# Mutating a minibinder against acyl carrier protein

The starting design is a 72-residue helical minibinder that rests mainly by its second helix on its target, acyl carrier protein from Pseudomonadota. All structures and outcomes here are computed, and none has been confirmed by experiment.

Target sequence: MTNEEQSRTDIRRFVLEDLLLNDAASMPKDDESFLDTGTIDSTGVLEIVMFLEQSYKFKVLDRELVPENLDSIDRLVDFVKRKTHAA

Starting design: SVSPLKERLSEAFFRIVNGEDLDDEEAVEKARRFAILLKMHIERSNLSPEDREVLEEMIELMEEYIEEKESQ

Along that helix, binder Phe34, Leu37 and Met40 cover a largely nonpolar patch that includes target Leu35, Val45, Leu46, Leu65 and Pro67. Binder Arg8, Arg32, Arg33 and Arg44 pair with the surrounding acidic residues.

Each design is made from the incumbent, the best design so far. Residues belong to the binder unless marked as the target's.

## Design 1

Q: Does Arg8→Trp/Lys30→Tyr/Arg32→Gln leave binding unchanged?

A: No, predicted binding drops sharply. Arg8 and Arg32 form salt bridges with target Asp41 and Asp62, while Lys30 lies against target Leu46 and Met50. The variant cannot be placed reliably. Losing three positive charges beside an acidic surface is a plausible cause, though no single mutation can be blamed.

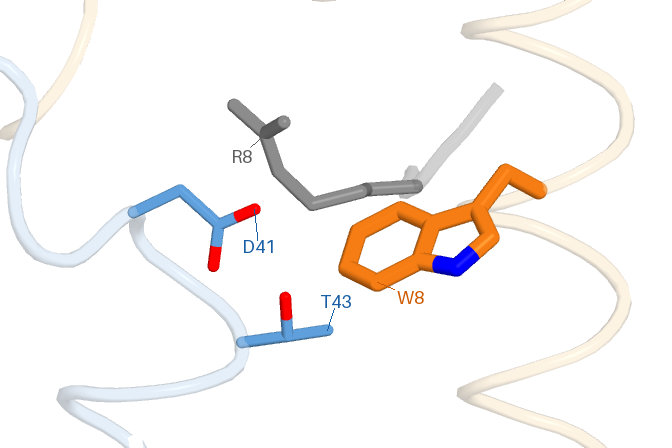
Arg8→Trp near target Asp41 and Thr43, with the old side chain gray, the new one orange and target residues blue. Throughout, dashed lines are the polar contacts of just the one model drawn; the text follows the consensus of the predictions, so the two can differ.

## Design 2

Q: True or false: Arg33→Lys makes the design a weaker binder.

A: False, it is predicted to be stronger and becomes the incumbent. Arg33 pairs with target Glu53. Lysine instead pairs with target Asp62 and hydrogen-bonds to the backbone of target Val60, keeping the contact with target Leu65. The shorter cation seems to fit this polar niche well.

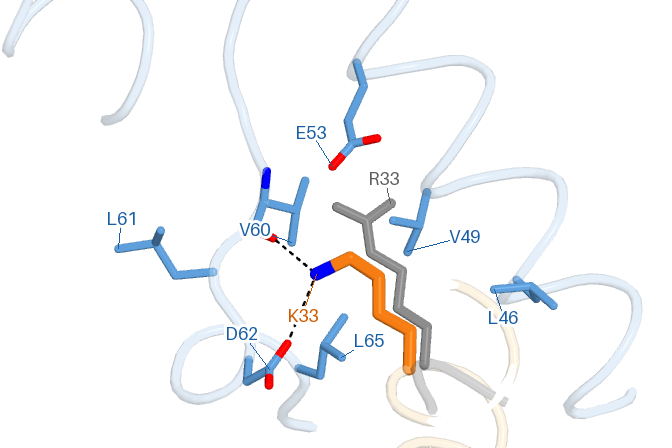
Arg33→Lys among target Glu53, Val60, Asp62 and Leu65.

## Design 3

Q: Should Arg44→Ile be considered a downgrade from the incumbent?

A: No, it is modelled as a lateral move, and the incumbent stays. Isoleucine gives up salt bridges to target Asp36 and Asp71, keeps touching target Leu35, and settles against target Pro67 and Asp71. The new packing may offset the lost charge pairs.

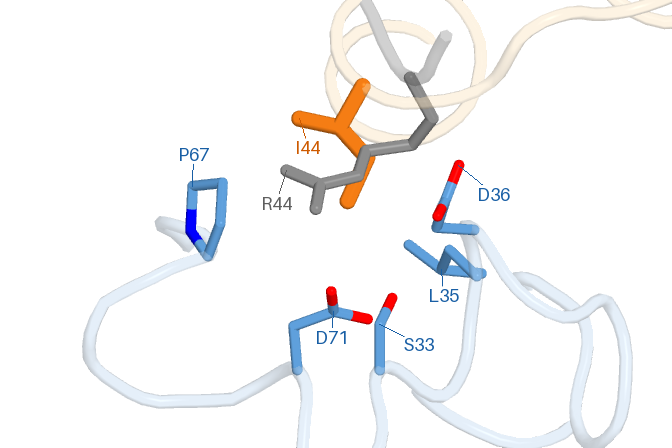
Arg44→Ile beside target Leu35, Asp36, Pro67 and Asp71.

## Design 4

Q: After Leu38→Gln, does the binder hold the target more or less avidly?

A: Less avidly, by prediction, so Leu38 stays. Either residue only grazes target Ser42, but Lys30 loses its contact with target Leu46. The cost may be indirect, through the seating of the helix.

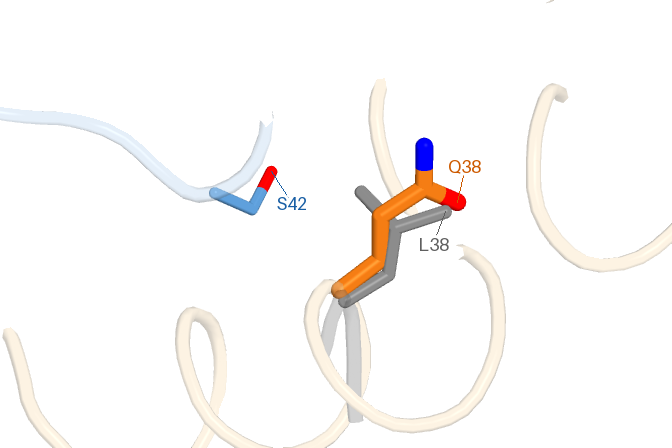
Leu38→Gln near target Ser42.

## Design 5

Q: Is Phe34→Leu/Leu37→Glu/Arg44→Asn worth making?

A: Probably not; binding is predicted to fall steeply. In the incumbent, Phe34 covers target Thr43 and Leu46, Leu37 nestles among target Val45, Leu46 and Leu65, and Arg44 holds its salt bridges. No dependable complex emerges for the variant. Burying a carboxylate at position 37 is a likely problem, but it is not tested alone.

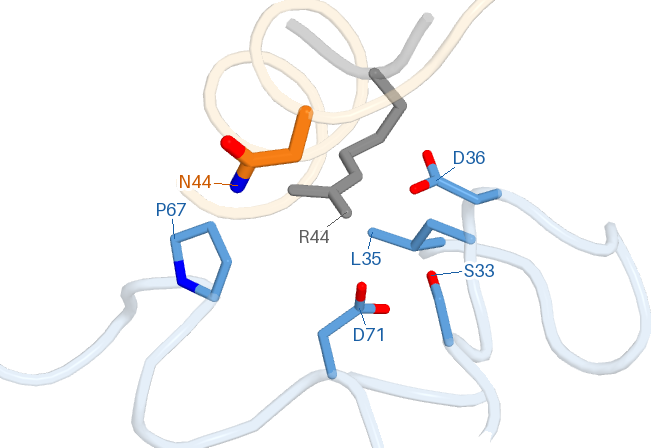
Arg44→Asn laid onto the earlier design's pose, near target Leu35, Asp36 and Asp71.

## Design 6

Q: Does Ile36→Arg leave binding unchanged?

A: No, computed binding goes far down. Arginine lies against target Asp62 and Leu65, as isoleucine does. However, Lys33 leaves target Val60 and Asp62 for target Val49 and Glu53. The long new cation may crowd the lysine out of its niche.

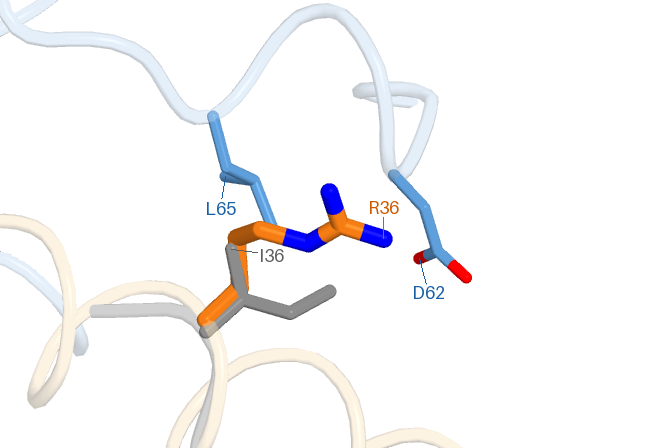
Ile36→Arg beside target Asp62 and Leu65.

## Design 7

Q: True or false: Met40→Trp weakens the binder.

A: True, it is predicted to be weaker. Methionine touches target Leu35, Val66 and Pro67, and tryptophan additionally reaches target Val45, Leu70 and Asp71. More contact need not mean better fit: a flexible chain may suit this spot better than a bulky, rigid ring.

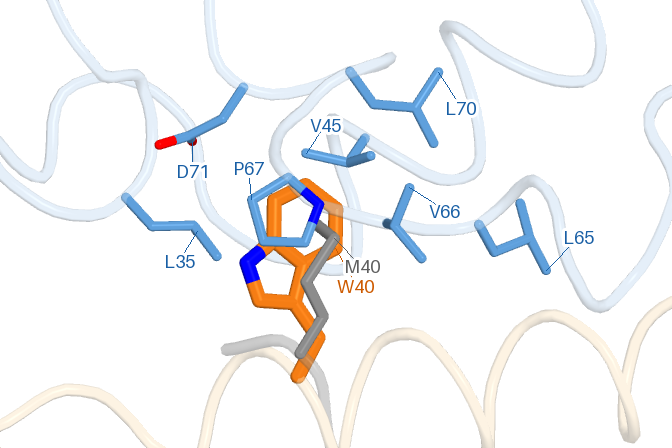
Met40→Trp among target Leu35, Val45, Val66, Pro67, Leu70 and Asp71.

## Design 8

Q: Should Leu38→Gln/His41→Glu/Arg44→Ile count as a downgrade?

A: No, it is a predicted upgrade, and all three mutations carry forward. Glu41 keeps histidine's contacts with target Leu35, Asp41 and Ser42, including the hydrogen bond to that serine, and adds another to its backbone. Ile44 meets target Leu35, Asp36 and Pro67, Gln38 stays peripheral, and Arg8 gains contact with target Thr43.

Alone, Leu38→Gln hurts and Arg44→Ile is neutral, which hints that the glutamate's backbone bond outweighs repulsion from target Asp41. His41→Glu is never isolated, though, so the gain belongs to the combination.

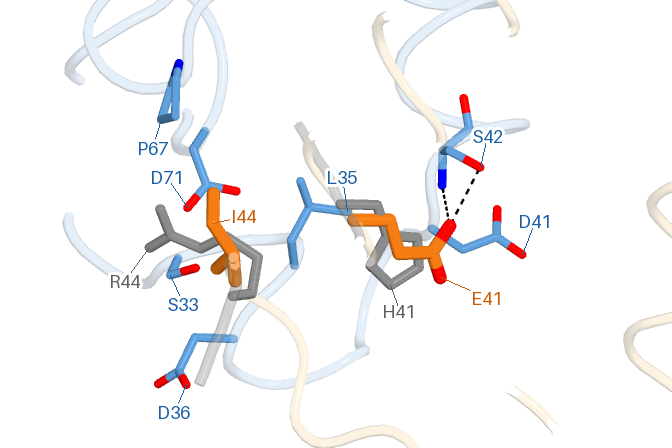
Arg44→Ile and His41→Glu near target Leu35, Asp36, Asp41, Ser42 and Pro67.

## Design 9

Q: After Lys30→Leu, is the target bound more or less avidly?

A: Less avidly, the prediction suggests. Lysine spans target Leu46 and Met50, whereas leucine reaches only the former. Ser3 and Leu5 gain contacts around target Glu47, but Arg8 loses its salt bridge to target Asp41 and its contact with target Thr43. Shorter reach and a shifted first helix may both contribute.

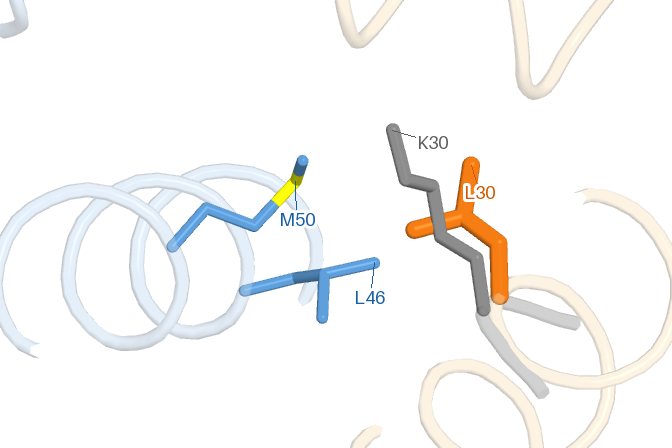
Lys30→Leu beside target Leu46 and Met50.

## Design 10

Q: Would Ala12→Phe/Phe34→Thr/Ser45→Pro be worthwhile?

A: Probably not; a large loss of binding is predicted. Phe12 now covers target Thr43 and Leu46, which position 34 largely vacates. Pro45 loses serine's hydrogen bond to the backbone of target Leu35, and Ile44 slips off target Pro67. The relocated ring may be a poor substitute, or proline may distort the helix.

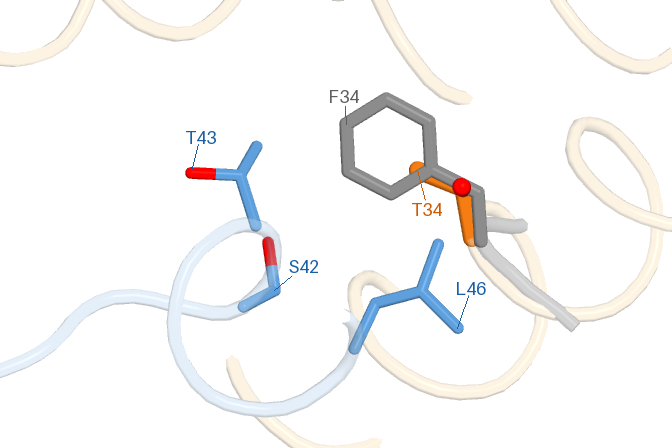
Phe34→Thr near target Ser42, Thr43 and Leu46.

## Design 11

Q: Does Ile16→Val/Glu41→Leu/Ile44→Pro leave binding as it is?

A: No, modelled binding falls greatly. Leu41 cannot make glutamate's hydrogen bonds to target Ser42, although Gln38 picks one up. Pro44 touches only target Leu35, Ser45 loses its backbone bond, and Val16 gives up a faint contact with target Leu46. Lost polar anchoring and a proline within the helix are both suspects.

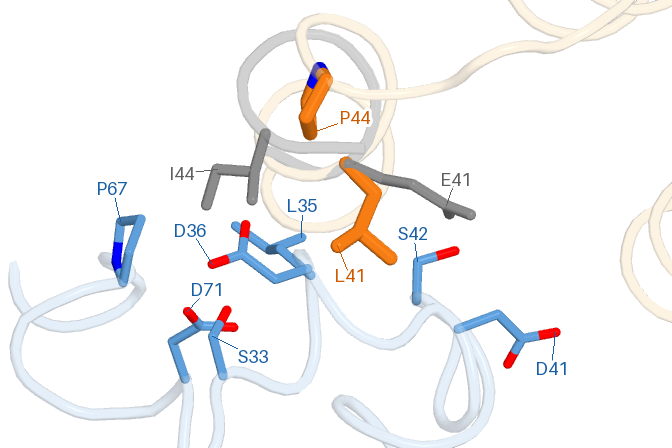
Glu41→Leu and Ile44→Pro near target Leu35, Asp36, Asp41, Ser42 and Pro67.

## Design 12

Q: True or false: Ile44→Val/Ser45→Ala/Leu47→Pro gives a weaker binder.

A: False, it is predicted to be stronger and takes over as the incumbent. Val44 retains contact with target Leu35, Asp36 and Pro67. Ala45 gives up serine's hydrogen bond and merely brushes target Leu35 and Asp36, while Arg8 leaves target Thr43. Position 47 makes no lasting contact either way. The contacts do not explain the gain, though proline might stiffen the loop it occupies.

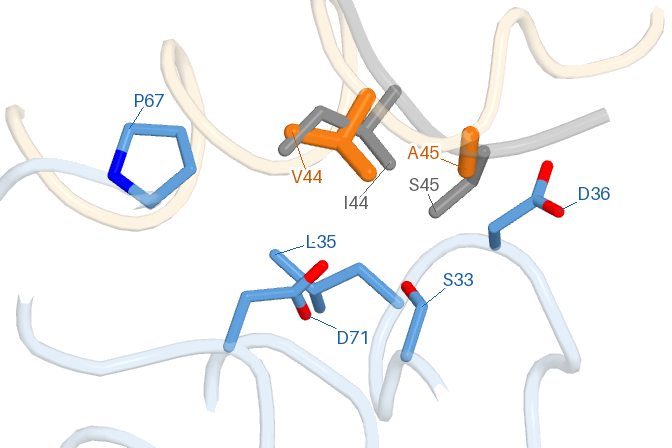
Ile44→Val and Ser45→Ala beside target Leu35, Asp36 and Pro67.

## Design 13

Q: Is Leu5→Phe/Ala12→Leu/Leu37→Ile a downgrade from the incumbent?

A: Yes, a predicted downgrade. Faint contacts become firm, with Phe5 on target Asp41 and Leu12 on target Thr43 and Leu46. Ile37 keeps leucine's partners and adds target Ser42. Met40 gains target Leu65, but Lys30 loses target Leu46. Extra bulk on the first helix or altered branching at position 37 could spoil the fit.

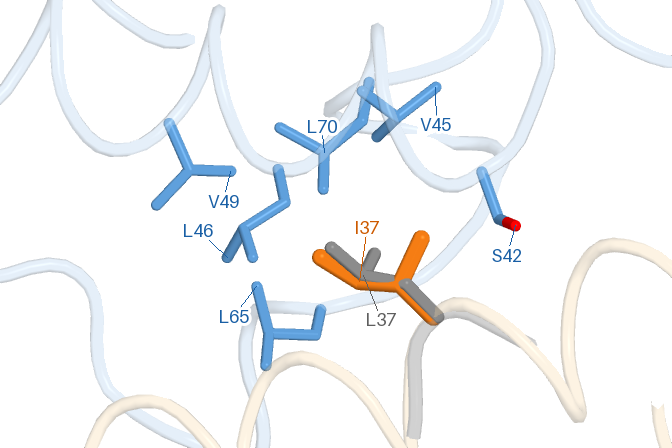
Leu37→Ile among target Ser42, Val45, Leu46 and Leu65.

## Design 14

Q: After Glu11→Ala/Phe13→Ala/Asp21→Ala, does the design bind more or less avidly?

A: Apparently neither; computed binding is about the same, and the incumbent stays. None of these positions consistently touches the target, before or after. Elsewhere, Ala12 settles onto target Thr43 while Lys30 leaves target Leu46.

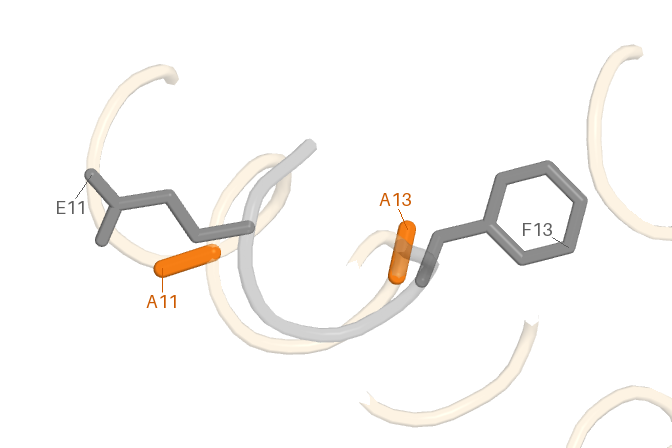
Glu11→Ala and Phe13→Ala, with no target residue close enough to draw.

## Design 15

Q: What about Leu37→Gln: is it worth it?

A: Probably not; binding is expected to fall sharply. Leucine sits among target Val45, Leu46 and Leu65, and with glutamine the binder finds no trustworthy placement. Since even an uncharged polar residue fares so poorly, this pocket appears to need a hydrophobic one, consistent with the glutamate in design 5.

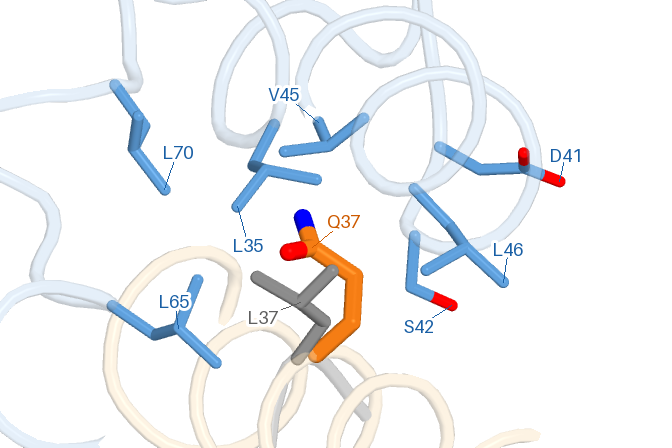
Leu37→Gln laid onto the earlier design's pose, among target Val45, Leu46 and Leu65.

## Design 16

Q: Does Tyr65→Phe leave binding unchanged?

A: No, predicted binding goes down. This position lies on the third helix, and neither ring makes lasting contact with the target. The interface offers no explanation for why the hydroxyl matters.

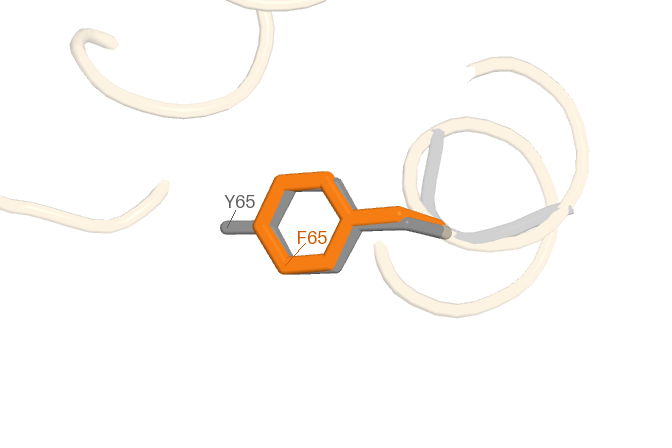
Tyr65→Phe, with no target residue near enough to show.

## Design 17

Q: True or false: Ala45→Glu makes the binder weaker.

A: True, it is predicted to be much weaker. Alanine skims target Leu35 and Asp36, while glutamate presses against that leucine. Unlike Glu41, it gains no hydrogen bond, so its charge may go uncompensated near target Asp36.

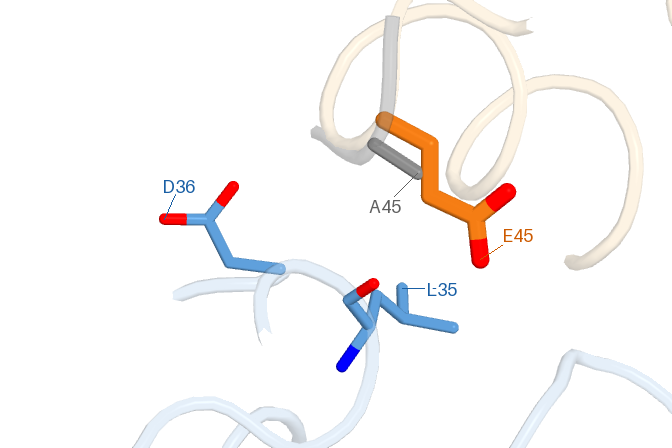
Ala45→Glu beside target Leu35 and Asp36.

## What this target wants

Design 12 is the best overall, with far better predicted binding than the start. It carries Arg33→Lys/Leu38→Gln/His41→Glu/Arg44→Val/Ser45→Ala/Leu47→Pro.

Final sequence: SVSPLKERLSEAFFRIVNGEDLDDEEAVEKARKFAILQKMEIEVANPSPEDREVLEEMIELMEEYIEEKESQ

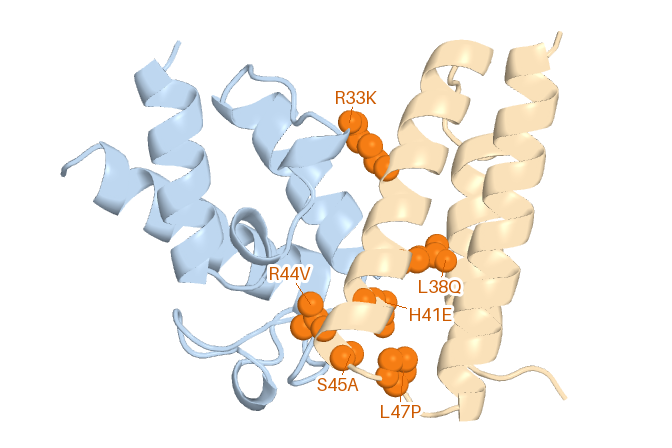
The final complex, with the target pale blue, the binder pale orange and side chains that differ from the start as orange spheres.

The predictions favor a hydrophobic stripe along the binder's second helix: leucine at 37 among target Val45, Leu46 and Leu65, flanked by Phe34, Ile36 and a flexible Met40. A compact nonpolar residue suffices at 44, beside target Leu35 and Pro67, with a small neighbor at 45.

Around the stripe, they favor well-placed polar groups: Lys33 at target Val60 and Asp62, the long Lys30 across target Leu46 and Met50, Glu41 at target Ser42, and Arg8 at target Asp41. Positions 8, 34 and 41 are only mutated in combinations, so their roles are less certain.

They disfavor polarity at 37, arginine at 36, tryptophan at 40, glutamate at 45 and possibly proline within the second helix. Extra contacts alone do not ensure better predicted binding, and residues away from the interface, such as Tyr65, can still matter.